Side-chain edits in a nanobody designed against a Mesorhizobium DUF234 protein

The target is a DUF234 domain-containing protein from an unclassified Mesorhizobium, and the sequence used may be a single domain of it. The site spans several strands and the adjoining loops and helices, mixing charged and nonpolar side chains.

Target sequence: MKLLQQFRSQSYELLNQLQHEFLIIRALDWLKERPAYGRVTRWTWHPTSTGTATEPDLLGCRGEVALISAEITTSANPDGVIDQRMRRTLHKLANMSGERFYFVASATMAARATTKVGKANYPITVVNLNSDMA

Starting nanobody (VHH) sequence: QVQLVESGGGLVQAGGSLRLSCAASGFPISRYVMYWYRQAPGKEREWVAAINDKGDKTEYADSVKGRFTISRDNAKNTVYLQMNSLKPEDTAVYYCYVYVGREYWGQGTQVTVSA

Folding the sequences together gives this model.
Amino acid sequence: MKLLQQFRSQSYELLNQLQHEFLIIRALDWLKERPAYGRVTRWTWHPTSTGTATEPDLLGCRGEVALISAEITTSANPDGVIDQRMRRTLHKLANMSGERFYFVASATMAARATTKVGKANYPITVVNLNSDMA
Amino acid sequence: QVQLVESGGGLVQAGGSLRLSCAASGFPISRYVMYWYRQAPGKEREWVAAINDKGDKTEYADSVKGRFTISRDNAKNTVYLQMNSLKPEDTAVYYCYVYVGREYWGQGTQVTVSA
Repeated sequence: MKLLQQFRSQSYELLNQLQHEFLIIRALDWLKERPAYGRVTRWTWHPTSTGTATEPDLLGCRGEVALISAEITTSANPDGVIDQRMRRTLHKLANMSGERFYFVASATMAARATTKVGKANYPITVVNLNSDMA
Repeated sequence: QVQLVESGGGLVQAGGSLRLSCAASGFPISRYVMYWYRQAPGKEREWVAAINDKGDKTEYADSVKGRFTISRDNAKNTVYLQMNSLKPEDTAVYYCYVYVGREYWGQGTQVTVSA
């Protein structure tokens, strides 16, 4: 049944978008504790694939100065395609301005990202948004 | 190990000028936004200025805009704050700040502006 397959595909896409947006909200909540957060006067939010490859998921600016650039991922495991995407995302983020954050939702993603950041000496802070869930 | 050391503070008459320096070690400032903050007696620490990693974009608190200039010398790994037309209200401890995996603050340098 083609209609059922279309519904399932649309439902999965909507759930992925909601999960990503939820993590962006949690990332903003985490960022409230950074001094730079209080200096931001404009937030730009790009939770979909409609932006260019050069735009971060979350950008905080004051005037012309980018103060915070962040990428957020819902991925749980850094295997295969996810690992390759992580490498590209960290490289992109390293070339952005401001305090740079990579937000993840699992300890395994955080560990892998931390290793990549360290090996490349990227100026990126890796944050596990689920580290608070004991 | 990341360290920030401010210098150049002192006593100056209103209308005068000072230049603060922030010598950084343990990381290359060329890859980070650098900030100046200040804390006046009895008040919360407030942001003063920011300069991006390339040095071509700067921002200032409204209270200092037009009088203060933030700059950087990446070869010396040092950030500066040129403070002109100083007012008694600028009296504070001035701090250099950076985020390199966590927050780092310098020890601060005292600026006192006499009437």

Residues are numbered sequentially along each chain, not by an antibody scheme. All structures and changes in binding are computed predictions, and none has been checked by experiment. Each candidate is made from, and compared with, the current lead, which is initially the starting nanobody.

The first candidate, Y97V in CDR3, is predicted to destabilize the complex. The tyrosine rests against target P35, whereas the valine variant has no reliable modelled pose. Aromatic rings pair well with proline, and valine may be too short to do the same job.

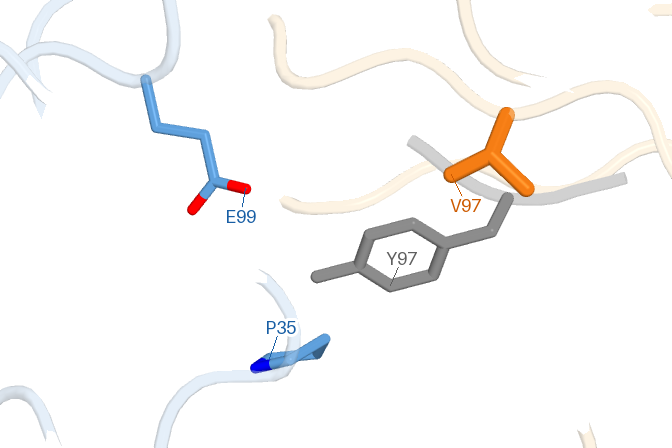
Y97V beside target P35 and E99, with the old side chain in gray, the new one in orange and target residues in blue. Throughout, dashed lines are the polar contacts of just the one model drawn; the description keeps to bonds found in a majority of the models.

Y99D, also in CDR3, is likewise predicted to destabilize the complex. The tyrosine lies against target R34, E99, F101 and T125. Aspartate yields no dependable pose, possibly because it brings a negative charge close to the target's E99.

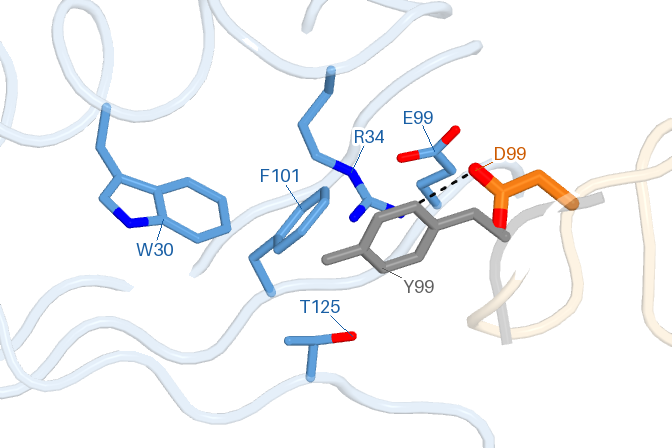
Y99D with target W30, R34, E99, F101 and T125.

For K57T in CDR2, the prediction is a less stable complex. The lysine lies along target E64 and forms a salt bridge with it, which the short, neutral threonine cannot do. The variant cannot be placed with confidence, suggesting that this charge pair helps to anchor CDR2.

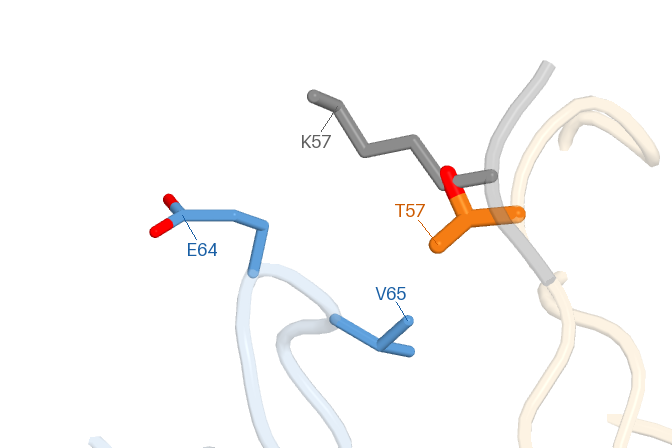
K57T with target E64 and V65.

G101Q in CDR3 is predicted to stabilize the complex. Glycine only grazes target T125, while glutamine donates a hydrogen bond to the backbone of target I124. A polar side chain appears to make use of a backbone group that glycine leaves unengaged. This candidate becomes the current lead.

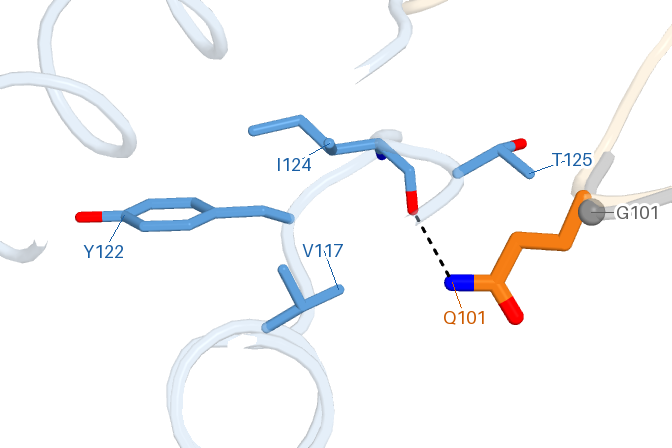
G101Q with target V117, Y122, I124 and T125.

E103M in CDR3 leaves predicted stability about the same. Glutamate forms a salt bridge with target R34 and touches target P35, and methionine keeps only the proline contact. The salt bridge therefore seems dispensable here, but the edit is not carried forward.

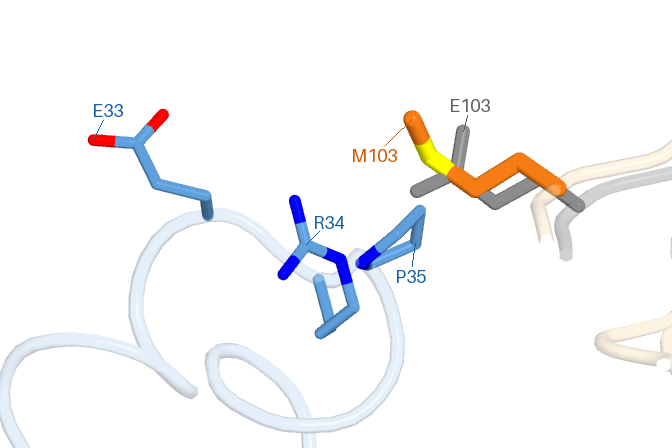
E103M with target E33, R34 and P35.

At the same position, E103F is predicted to destabilize the complex strongly, and no credible pose emerges. Since methionine also gives up the bridge to target R34, the bulk and rigidity of the ring are likelier causes than the missing charge.

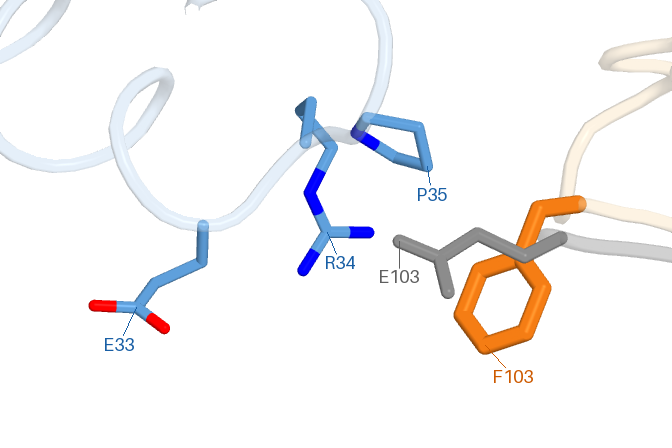
E103F with target E33, R34 and P35.

A large predicted stabilization follows from Y32L in CDR1. Both side chains sit against target P123, so the differences lie elsewhere. Binder R31 trades a hydrogen bond to the backbone of target N121 for one to that of A94, and comes near the like-charged target R100. The backbone of binder Q101 gains a hydrogen bond to target T125, while binder E59 leaves target G63 and binder E103 loses its salt bridge. The smaller leucine may let the loops settle differently, although the contacts do not account for so large a gain. The current lead now carries G101Q and Y32L.

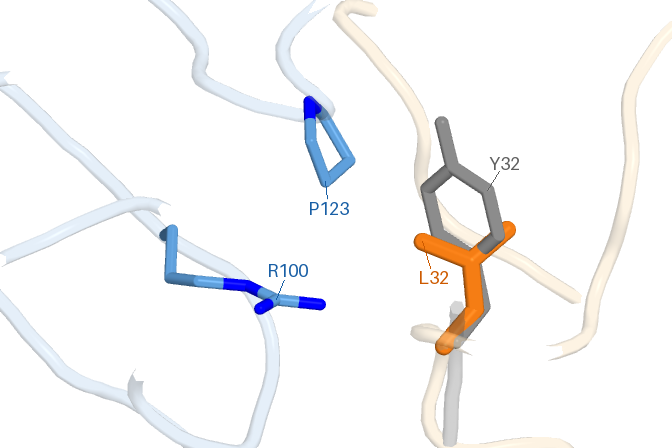
Y32L with target R100 and P123.

F27P in CDR1 makes little difference to predicted stability and is not kept. Phenylalanine touches target P123, whereas proline makes no lasting contact, and binder Y99 also parts from target T125. These contacts appear to contribute little.

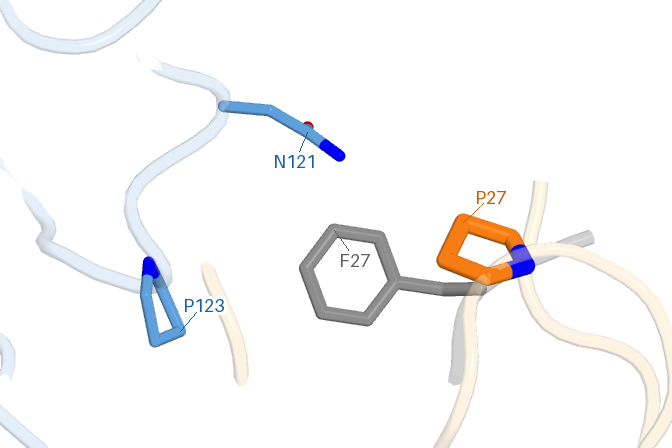
F27P with target N121 and P123.

With Y97G, the complex is predicted to be strongly destabilized. Glycine abandons the contact with target P35, and binder Y99 again loses target T125. New contacts from binder Y37 to target R39 and from binder E59 to target G63 do not compensate. Together with the valine result, this suggests that position 97 needs a large side chain to cover the proline.

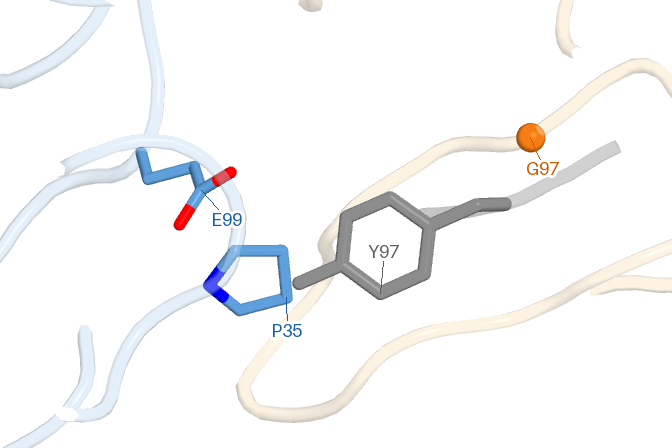
Y97G with target P35 and E99.

A50G in CDR2 also brings a large predicted destabilization. The alanine methyl only brushes target L67, and glycine has no steady contact. Hydrogen bonds from binder R31 and E59 to the target backbone at A94 and E64, respectively, disappear too. Such a light contact hardly explains the effect, and the added flexibility of glycine may loosen the binding face.

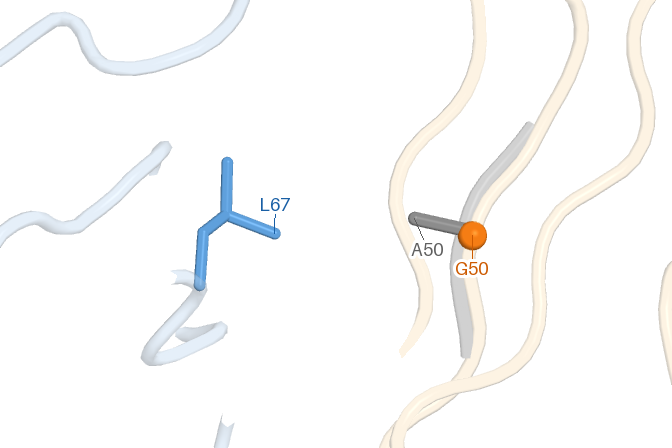
A50G with target L67.

D53R in CDR2 is predicted to destabilize the complex severely. The aspartate makes only marginal contact with target S97, and the arginine variant has no trustworthy pose. A long, positive side chain may be hard to accommodate near target R100, but this remains conjecture.

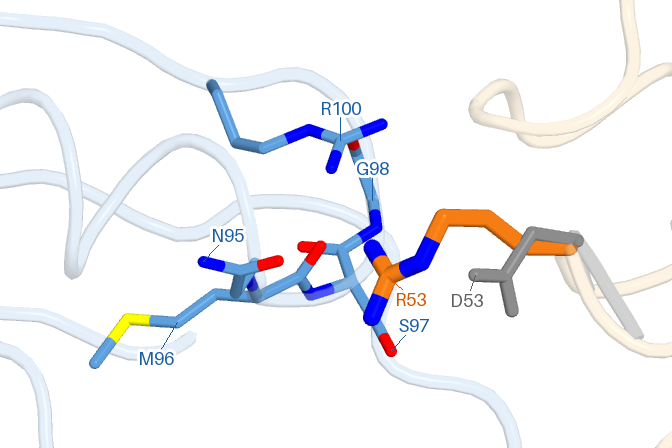
D53R laid onto the earlier design's pose, with target N95, M96, S97, G98 and R100.

Y35L, at the end of CDR1, is computed to make the complex much less stable. Tyrosine lies against target L67 and hydrogen-bonds to target E99, while leucine does neither and merely skims target R39. Binder Y97 picks up a bond to E99 and binder Y37 one to R39, but binder R31 loses its bond to target A94. The position seems to need the reach of a ring tipped with a hydroxyl.

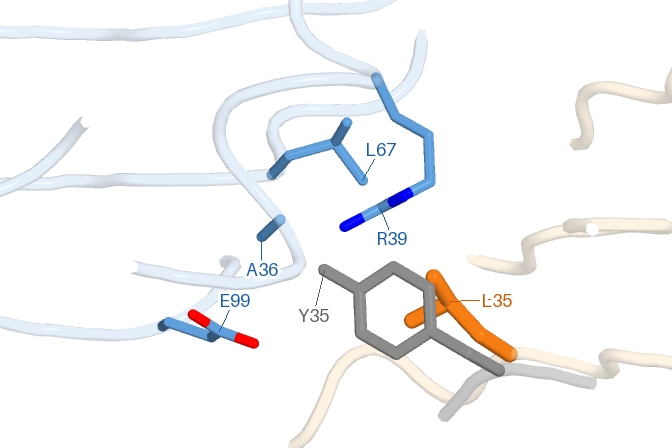
Y35L with target A36, R39, L67 and E99.

Y99N is predicted to stabilize the complex. The broad contact of tyrosine with target R34, E99, F101 and T125 gives way to an asparagine that sits against E99 and hydrogen-bonds to both E99 and T125. Binder F27, Y35 and Y37 gain contacts with target N121, E99 and P35, respectively, while binder E59 and Q101 each lose a bond to the target backbone. Asparagine resembles aspartate in size but is neutral and can donate hydrogen bonds, which may explain their opposite outcomes, although they were tried on different leads. Y99N joins the current lead.

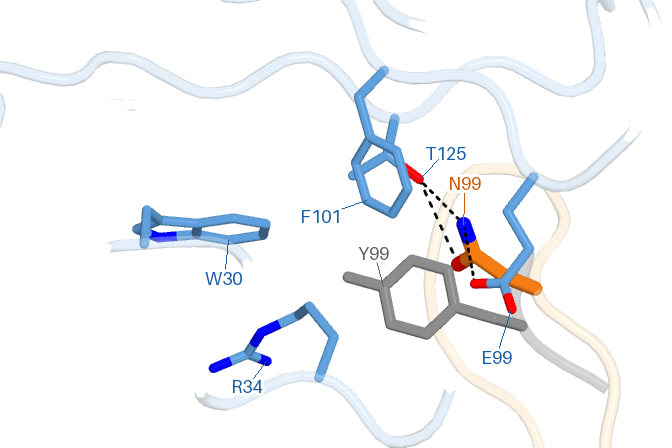
Y99N with target W30, R34, E99, F101 and T125.

Predicted stability is essentially unchanged by R31S in CDR1. Serine keeps the main-chain hydrogen bond to target R100 but lacks the arginine's bonds to target A94 and N95. It also removes a positive charge from beside R100, so loss and relief may cancel. The arginine stays.

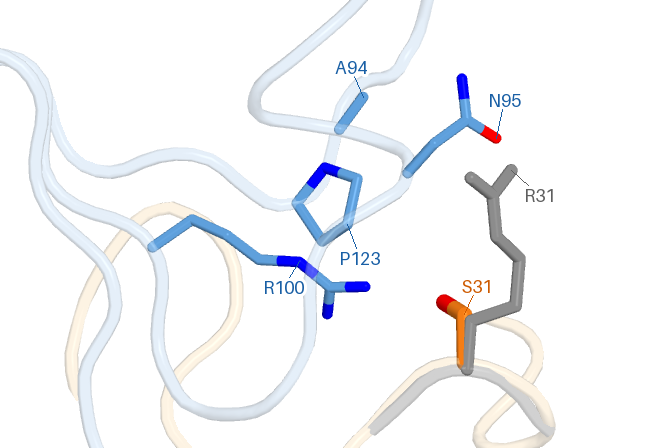
R31S with target A94, N95, R100 and P123.

Q101T has no clear predicted effect on the complex. In the current lead, glutamine touches target V117 and I124, hydrogen-bonds to the backbone of target Y122, and binds target T125 through its own backbone. Threonine retains only the I124 and T125 contacts, and binder N99 loses its bond to target E99. A shorter polar residue seems adequate, though glutamine is retained.

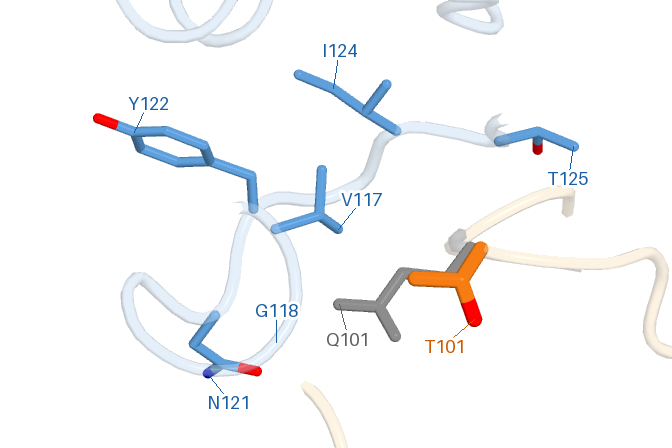
Q101T with target V117, G118, N121, Y122, I124 and T125.

E103R is predicted to destabilize the complex sharply. In the current lead, glutamate again pairs with target R34 and touches target P35. Arginine instead presses a like charge against R34 and leaves the proline, while the backbone of binder V100 switches its hydrogen bond from target I124 to T125. Because neutral methionine was tolerated earlier, repulsion and bulk probably matter more than the lost salt bridge.

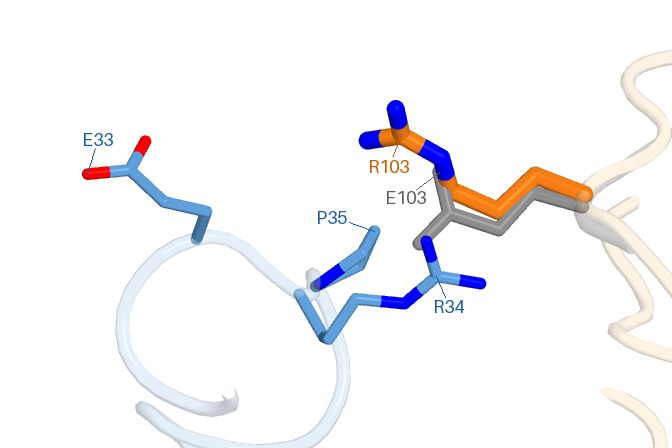
E103R with target E33, R34 and P35.

The candidate Q101M gives a far less stable predicted complex, with no well-defined pose. Methionine is about as long as glutamine but cannot donate its hydrogen bond to target Y122. Threonine also lacks that bond and is tolerated, so the difficulty may be a long nonpolar chain beside exposed backbone groups.

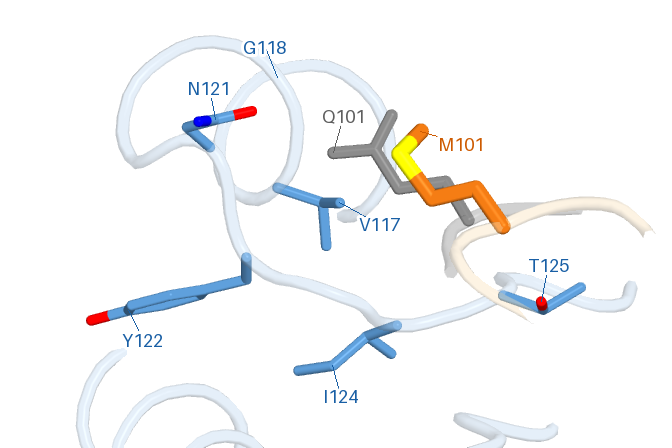
Q101M with target V117, G118, N121, Y122, I124 and T125.

R102Y in CDR3 is predicted to be roughly neutral for the complex and is not adopted. Arginine and tyrosine each make only a glancing contact with target T125, so this side chain probably lies at the margin of the interface.

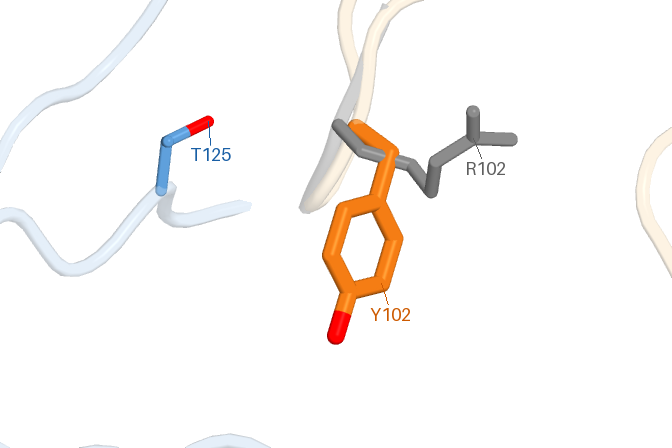
R102Y with target T125.

The best design overall carries Y32L, Y99N and G101Q. It is predicted to form a far more stable complex than the starting nanobody, and its interface is modelled with confidence.

Final nanobody sequence: QVQLVESGGGLVQAGGSLRLSCAASGFPISRLVMYWYRQAPGKEREWVAAINDKGDKTEYADSVKGRFTISRDNAKNTVYLQMNSLKPEDTAVYYCYVNVQREYWGQGTQVTVSA

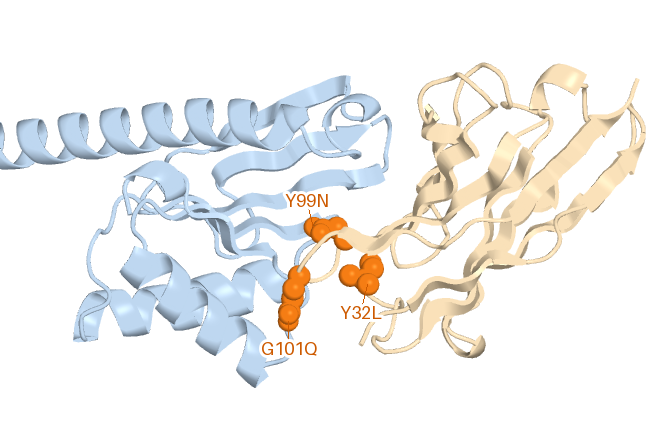
The whole final complex, with the target in pale blue, the binder in pale orange and the side chains that differ from the start as orange spheres.

Against this target, the predictions favor tyrosines at binder positions 35 and 97, covering target L67 and P35, respectively, and a neutral amide at binder position 99. In the final model, all three hydrogen-bond to target E99. Along target residues 122 to 125, they favor a polar residue such as glutamine or threonine at binder position 101, with leucine preferred to tyrosine at position 32 against target P123. In CDR2 they favor keeping K57 opposite target E64, along with A50 and D53. Binder position 103, beside target R34 and P35, accepts glutamate or methionine, and positions 27, 31 and 102 each tolerate the one substitution tried. The predictions disfavor small residues at binder position 97, leucine at 35, glycine at 50, threonine at 57, methionine at 101 and phenylalanine at 103. They also disfavor charges that may clash with the target, namely aspartate at 99 and arginine at 53 or 103.